# Fitting a minibinder to a Flavobacterium DUF4844 protein

The surface covered by the binder is made of helices and loops, mostly in the C-terminal part of the target, a DUF4844 domain-containing protein from Flavobacterium. It mixes aromatic, polar and acidic side chains. Nothing here is assayed: the structures and all effects on binding come from a model.

Target sequence: MSKKEDLIIKLLELKSGCKFERNESLFYSGISDNALKMHLNKLLNNSIDDFIFKIKNGADKIEFQKLIEKGVNQFNSFNLDTEERERICLYYEEIMDIIKLESSDGILNKWMYGFDF

The starting binder has 93 residues in three helices and meets this surface mainly with helices 2 and 3.

Starting sequence: VDDDETDEEIEESIEASLEWIEKKLEKLEKEKDDPIARRKYEVLRYYYDLLKEYLGLVRAGQPRDAFLEVKYKRFKRLYLEQLEKERKEEEEQ

Predicted complex (target, then binder):
Amino acid sequence: MSKKEDLIIKLLELKSGCKFERNESLFYSGISDNALKMHLNKLLNNSIDDFIFKIKNGADKIEFQKLIEKGVNQFNSFNLDTEERERICLYYEEIMDIIKLESSDGILNKWMYGFDF
Amino acid sequence: VDDDETDEEIEESIEASLEWIEKKLEKLEKEKDDPIARRKYEVLRYYYDLLKEYLGLVRAGQPRDAFLEVKYKRFKRLYLEQLEKERKEEEEQ
């Protein structure tokens, strides 16, 4: 049983979930526009597939961080509010936790707020 | 991102965070003509106030408010990533 296989299983579980739904434990309202919800789900799932591909091919920390940047930039055209941007960051943090990546090198913070602190 | 922190661990984490925020706010106050600095100030002030409220609950032995705990965890991730980035930049100097 490979450690890579364990990570891929967890990413596939995240991919299969209904995302951007109301989550009371996170105080997240969910997306009411079904077309938008479906589009954001598809974009996130495509990003998860990119992570799966990189795991199979042996990526390093920097390559994963570039995937995070590519991933969050997919959402720029939707004019999302702060709540949606925060939720997206939480999904990428969940991916980071699955793949054991300790830091996005500030990419998530910069994308979320538009600046470094 | 583990939910198993003790009250003492949370208290220490918040105290470090508040100290770090205070230093940033002092610097940003001197840059009030910069729109980005004003935006940074607003975000850091938001978290500062929330963290102070949560610290008060923790020190008083009160139940952990669910909303404040979510915001604390969100800021903790932001803070730890920023500290690591600052540490790397110092090493490259």

Each step alters the current lead, the best design so far, and is compared with it. All substitutions are in the binder.

## Step 1: V1E

What does V1E do at the binder's N-terminus?

It is computed to be neutral. V1 sits in a loop and only grazes target D97, while glutamate makes no lasting contact, so there seems little to gain or lose. The starting design remains the lead.

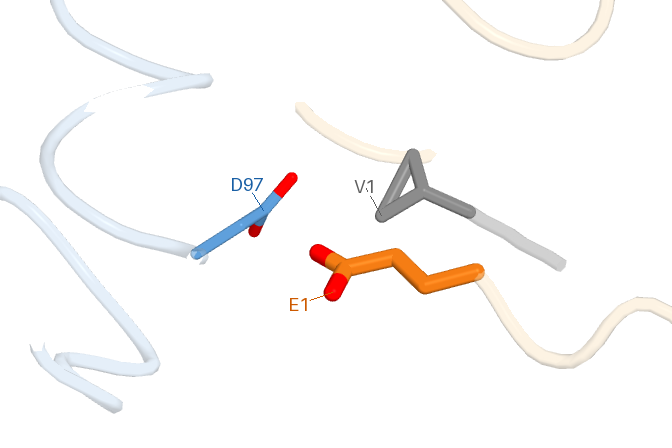
V1E near target D97, with the old side chain gray, the new one orange and target residues blue. Each close-up shows one of several predicted models, with close polar atoms joined by dashes; some don't hold up in repeat predictions, and the text doesn't count them.

## Step 2: V43I, L44H, R74Q, R77K

How do V43I and L44H in helix 2 combine with R74Q and R77K in helix 3?

The set is predicted to weaken binding greatly and is dropped. The variant cannot be placed reliably on the target. In the lead, V43 rests against target Y113 and F117, and L44 against F117. R74 forms salt bridges with target E86 and E93, and R77 with D97. Adding polarity beside the aromatic rings or removing a positive charge could each hurt, but the effects cannot be separated.

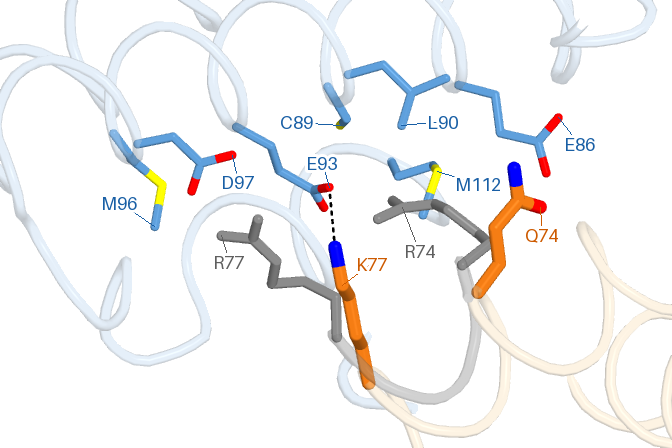
R74Q and R77K, with target E86, E93 and D97.

## Step 3: A66L, R74Y, E81R, K85R

What follows from making A66L, R74Y, E81R and K85R along helix 3?

They are computed to be highly unfavorable, so the lead stands. No trustworthy bound arrangement emerges. Originally, A66 touches target F27, K85 pairs with target D116, and E81 hydrogen-bonds to target S104 and the backbone of S104 and G106. Reversing the charge at 81 and removing it at 74 are plausible causes, though neither is isolated.

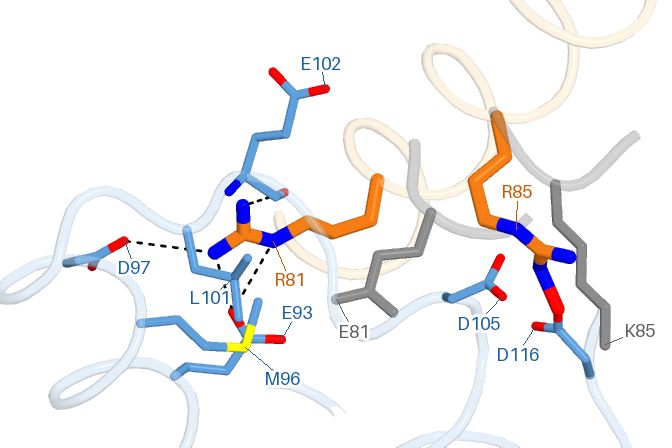
E81R and K85R, with target E102, D105 and D116.

## Step 4: Q82E

How does the design fare with Q82E, late in helix 3?

This substitution is predicted to strengthen binding and enters the lead. Glutamine lies against target F117. Glutamate, almost the same shape, keeps that contact and adds a hydrogen bond to target N109. Its carboxylate is a good acceptor, which may account for the gain.

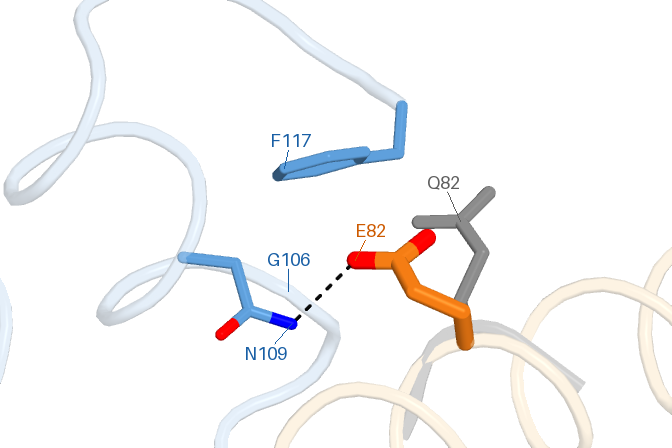
Q82E, with target G106, N109 and F117.

## Step 5: V43I

What happens when V43I is made alone in helix 2?

It is computed to be unfavorable and is not kept. Both side chains touch target Y113, F115 and F117, but binder R39 and Y47 lose their hydrogen bonds to Y113, and binder E82 comes close to the similarly charged target D116. In this setting, the extra carbon may nudge neighboring residues out of place.

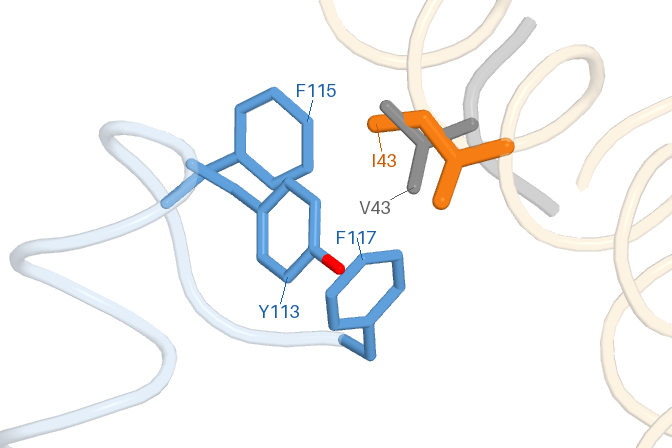
V43I, with target Y113, F115 and F117.

## Step 6: R77F

What is the effect of R77F in helix 3?

The exchange is predicted to strengthen binding, giving a new lead. Arginine leans on target E93 and forms a salt bridge with D97. Phenylalanine gives up the bridge, stays against E93 and reaches target M96 and L108. Covering these nonpolar side chains appears to be worth more than the ion pair. Binder E81 also gains a hydrogen bond to target S103, while E82 loses its bond to target N109.

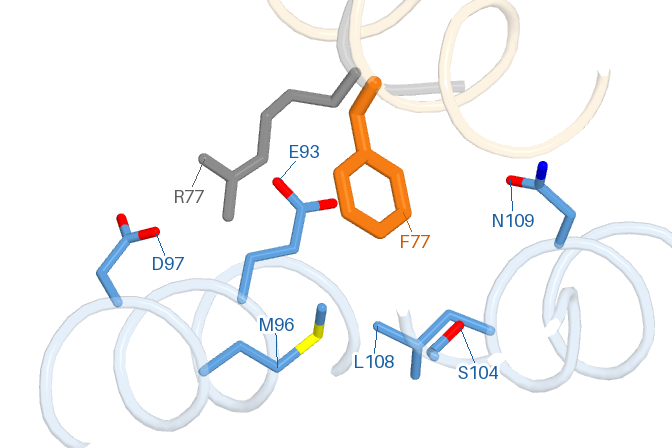
R77F, with target E93, M96, D97 and L108.

## Step 7: R39Q, L44M, R74I, L78R

Where do R39Q, L44M, R74I and L78R, spread over helices 2 and 3, leave the design?

They are predicted to weaken binding sharply and are discarded. The model finds no dependable fit. In the lead, R39 and L44 contact target F115 and F117 respectively, R74 pairs with target E93, and L78 nestles against target N109, Y113 and F117. A charge in that largely aromatic setting may be costly, but any of the substitutions could contribute.

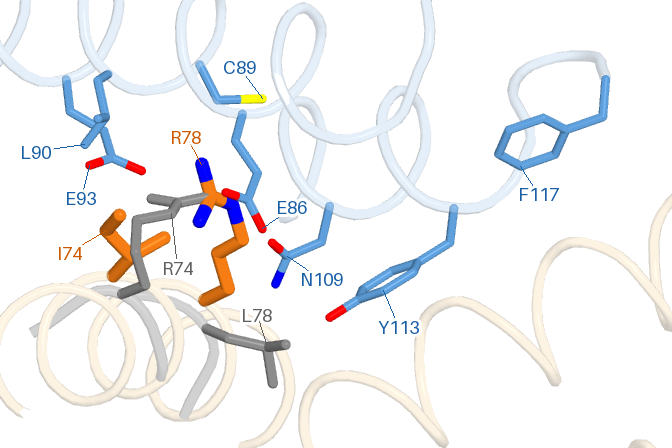
L78R and R74I, with target E93, N109, Y113 and F117.

## Step 8: K24E, F77R, L78I, E81F

What comes of K24E in helix 1 with F77R, L78I and E81F in helix 3?

This combination is computed to be strongly unfavorable, and the lead is retained. Position 24 loses its hydrogen bond to the backbone of target F117. R77 regains target D97 but leaves M96 and L108, and I78 no longer touches target Y113. F81 lies on target D105 and G106 but cannot reproduce glutamate's hydrogen bonds. The losses are too widespread to blame on one substitution.

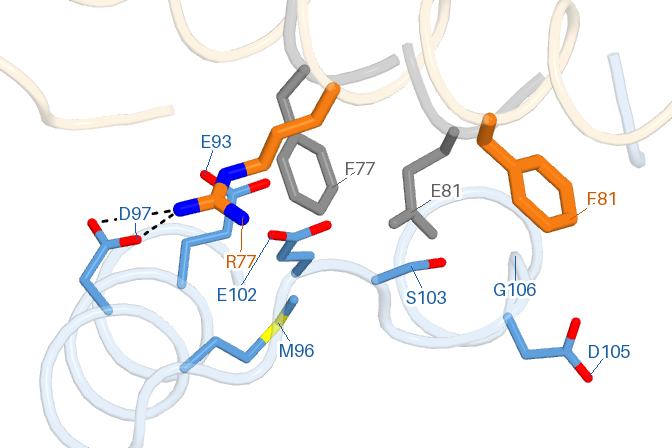
E81F and F77R, with target M96, D97, D105 and G106.

## Step 9: K40L

How does K40L in helix 2 affect the design?

It is predicted to weaken binding severely and is left out. The complex can no longer be modelled with confidence. Lysine lies along target F115 and hydrogen-bonds to the backbone of D116. Leucine offers a nonpolar surface but is shorter and has no side-chain donor, suggesting that lysine's reach and polar tip matter here.

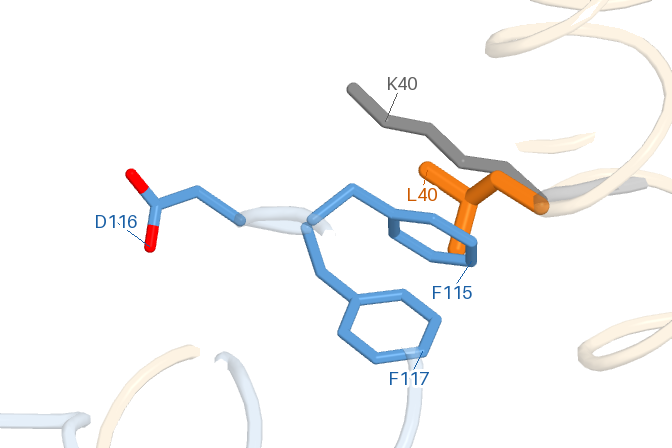
K40L overlaid on the earlier design's pose, with target F115, D116 and F117.

## Step 10: R74K

What does R74K change in the middle of helix 3?

Predicted binding stays about the same, and the lead keeps arginine. R74 touches target L90 and forms a salt bridge with E93, whereas lysine pairs with target E86. With an acid on either side, a flexible positive side chain can apparently use either partner.

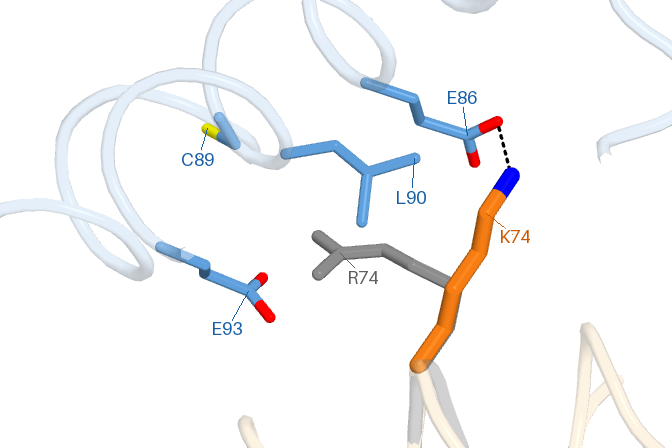
R74K, with target E86, L90 and E93.

## Step 11: E82L

What is the result of E82L in helix 3?

Leucine is computed to be very unfavorable, so glutamate stays. Both touch target F117, but the backbone of binder L78 loses its hydrogen bond to target N109, even as binder K40 gains contact with F117. The position may need a polar group to sit well beside N109.

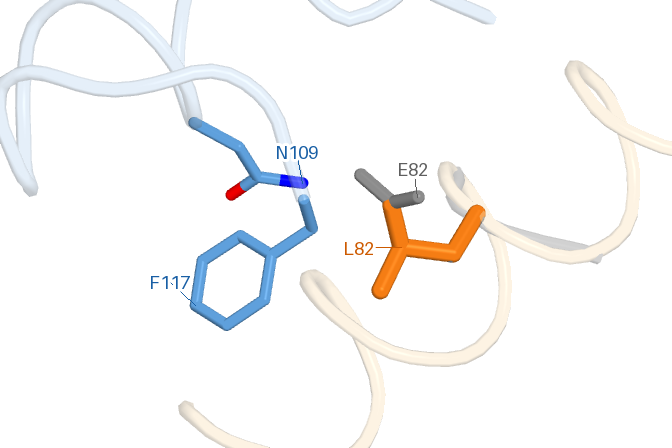
E82L, with target N109 and F117.

## Step 12: K40R, R74I, F77N, E82Y

How does the binder respond to K40R, R74I, F77N and E82Y?

Together they are predicted to weaken binding greatly and are not adopted. R40 lacks lysine's bond to the backbone of target D116, I74 cannot form a salt bridge, and N77 loses steady contact with the target. Y82 lies on target N109 instead of F117. The binder shifts, with its Y47 bonding to target E86 instead of Y113. The new contacts apparently fail to make up for the old.

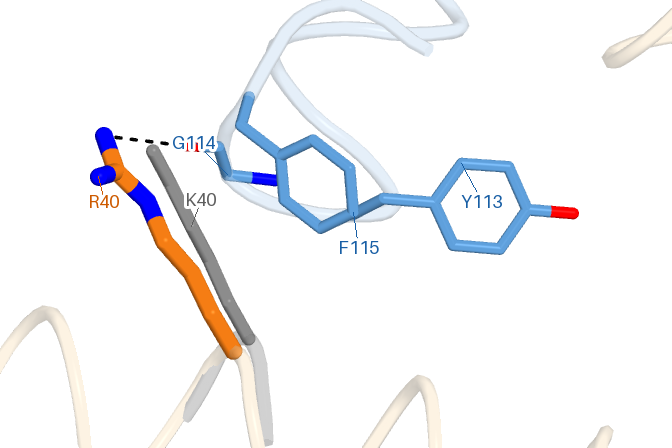
K40R, with the old binder overlaid on the new pose beside target Y113, G114 and F115.

## Step 13: R45K, F67W, E82Q, E89S

What do R45K in helix 2 and F67W, E82Q and E89S in helix 3 add up to?

The set is computed to be roughly neutral, and the lead is unchanged. Positions 45 and 89 have no stable target contact before or after. Tryptophan rests on target F27 as phenylalanine does. Q82 stays against target F117 and hydrogen-bonds to its backbone, consistent with a polar residue suiting this position. Opposing effects could be hidden within the set.

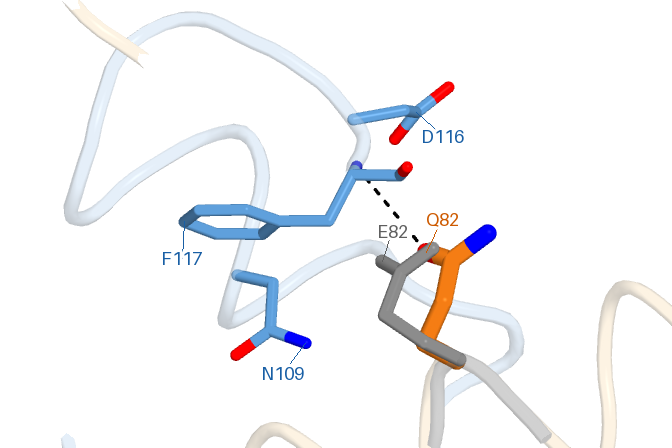
E82Q, with target N109, D116 and F117.

## Step 14: I36K, K40R, A66R, F67L

What happens with I36K and K40R in helix 2, plus A66R and F67L in helix 3?

They are computed to be highly unfavorable and are set aside. Position 36 loses touch with target F115. R40 lies on target F115 and F117 but again lacks the bond to the D116 backbone. R66 and L67 still meet target F27. This fits a specific role for lysine at 40, without proving it.

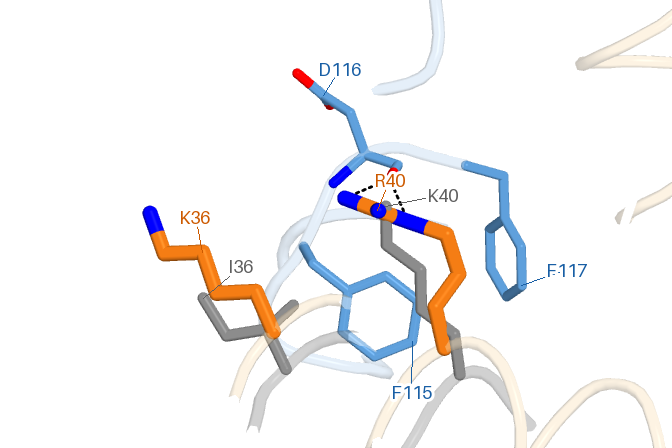
K40R and I36K, with target F115, D116 and F117.

## Step 15: E81K

What does E81K do on its own in helix 3?

It is predicted to weaken binding drastically, so E81 remains. The variant has no reliable placement on the target. Glutamate hydrogen-bonds to target S103 and S104 and to the backbone of S104 and G106. Lysine cannot accept hydrogen bonds with its charged tip and brings a positive charge instead, so it probably cannot hold this loop.

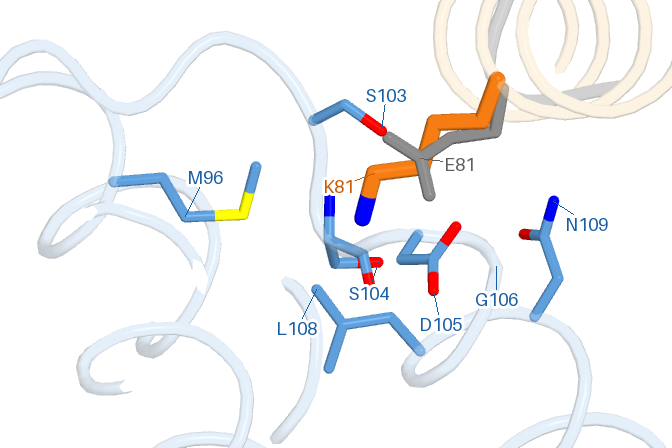
E81K overlaid on the earlier design's pose, with target S103, S104 and G106.

## Step 16: E11I, I36E, V43I, K85L

How do E11I, I36E, V43I and K85L, drawn from all three helices, work together?

The combination is computed to be favorable, and all four enter the lead. Position 11 stays out of steady contact, E36 still touches target F115, and I43 adds F115 to its contacts with target Y113 and F117. Position 85 trades a salt bridge with target D116 for packing against D105 and G106. Binder K40 and E82 gain contacts with target F117, while binder K71 loses its bridge to target E86.

No single substitution can be credited. V43I alone is unfavorable in step 5, so either its context matters or its companions outweigh it.

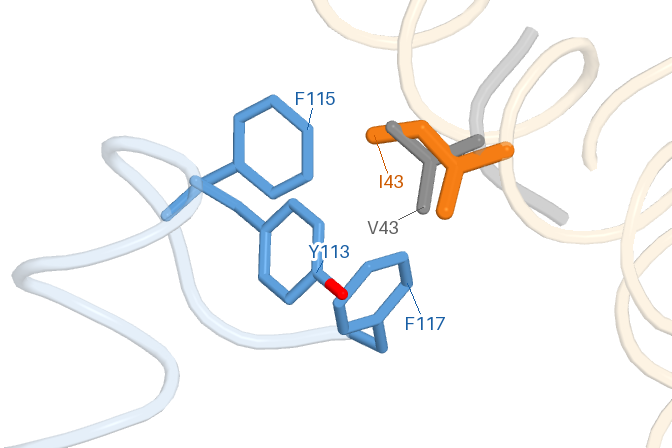
V43I, with target Y113, F115 and F117.

## Step 17: L80K

What is the consequence of L80K in helix 3?

It is predicted to weaken binding markedly, and leucine is kept. L80 has no persistent target contact, and lysine only brushes target E102. Elsewhere, binder V70 leaves target F27, and binder K71 replaces R74 as the partner of target E86. These contacts do not readily explain so large a loss. Leucine may help support the binder's own fold.

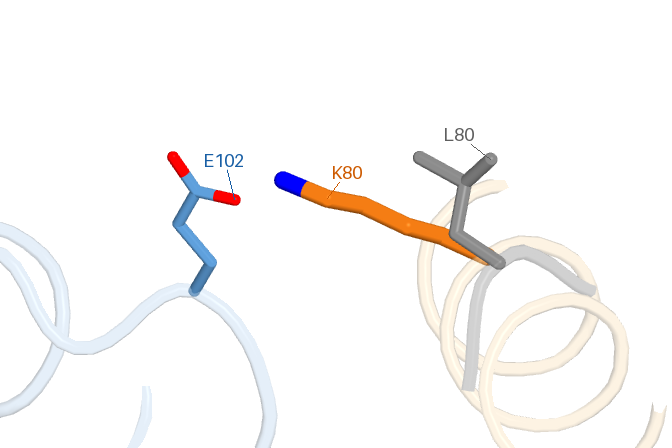
L80K, with target E102.

## Step 18: R39A

How does the design fare with R39A in helix 2?

The substitution is computed to make little difference, so R39 stays. Arginine touches target F115 but lies near the positive target R85. Alanine keeps contact with F115 without that repulsion, perhaps offsetting the loss of a longer side chain.

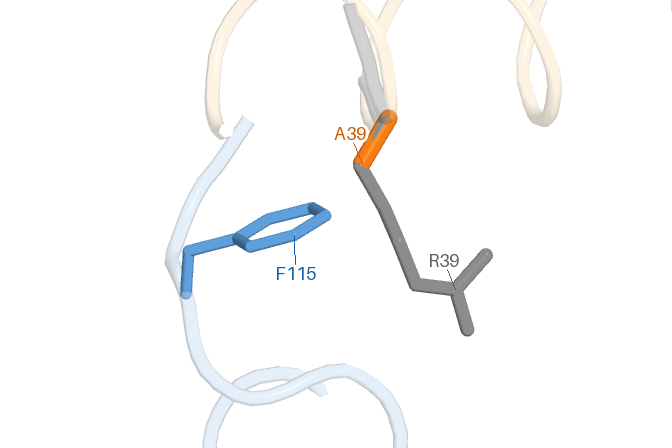
R39A, with target F115.

## The best design and what the target wants

The best design is the lead from step 16, carrying E11I, I36E, V43I, R77F, Q82E and K85L. It is predicted to bind far more strongly than the start, with a confidently modelled interface.

Final sequence: VDDDETDEEIIESIEASLEWIEKKLEKLEKEKDDPEARRKYEILRYYYDLLKEYLGLVRAGQPRDAFLEVKYKRFKFLYLEELELERKEEEEQ

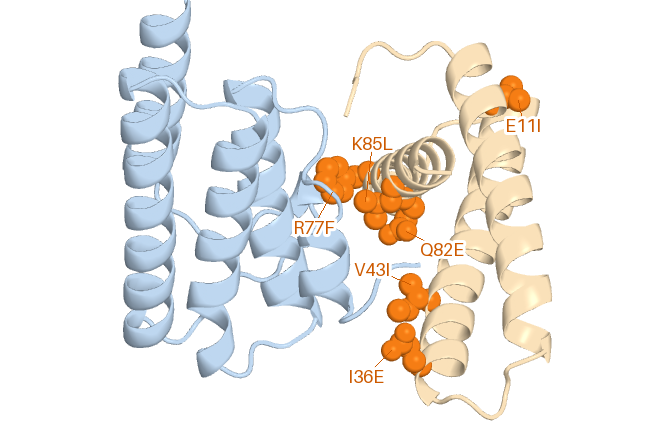
The whole final complex, with the target pale blue, the binder pale orange and side chains that differ from the start as orange spheres.

The predictions favor glutamate at binder position 81 to hydrogen-bond with the target's S103–G106 loop, and lysine at 40 to lie along target F115 and reach the D116 backbone. At 77 they favor phenylalanine over arginine, covering target M96 and L108. Position 82 suits a polar side chain beside target N109 and F117, with glutamate preferred in the direct comparison. At 74, either arginine or lysine serves the target's acidic E86 and E93.

Nonpolar residues at binder positions 43, 44 and 78 cover the target's aromatic end, Y113 to F117, while 66, 67 and 70 meet target F27. Their ideal side chains are less certain, since most are changed only in groups or not at all.

The predictions argue against lysine at 81 or 80, and against leucine at 40 or 82. Position 80 shows that even a residue with no steady target contact may need to be preserved.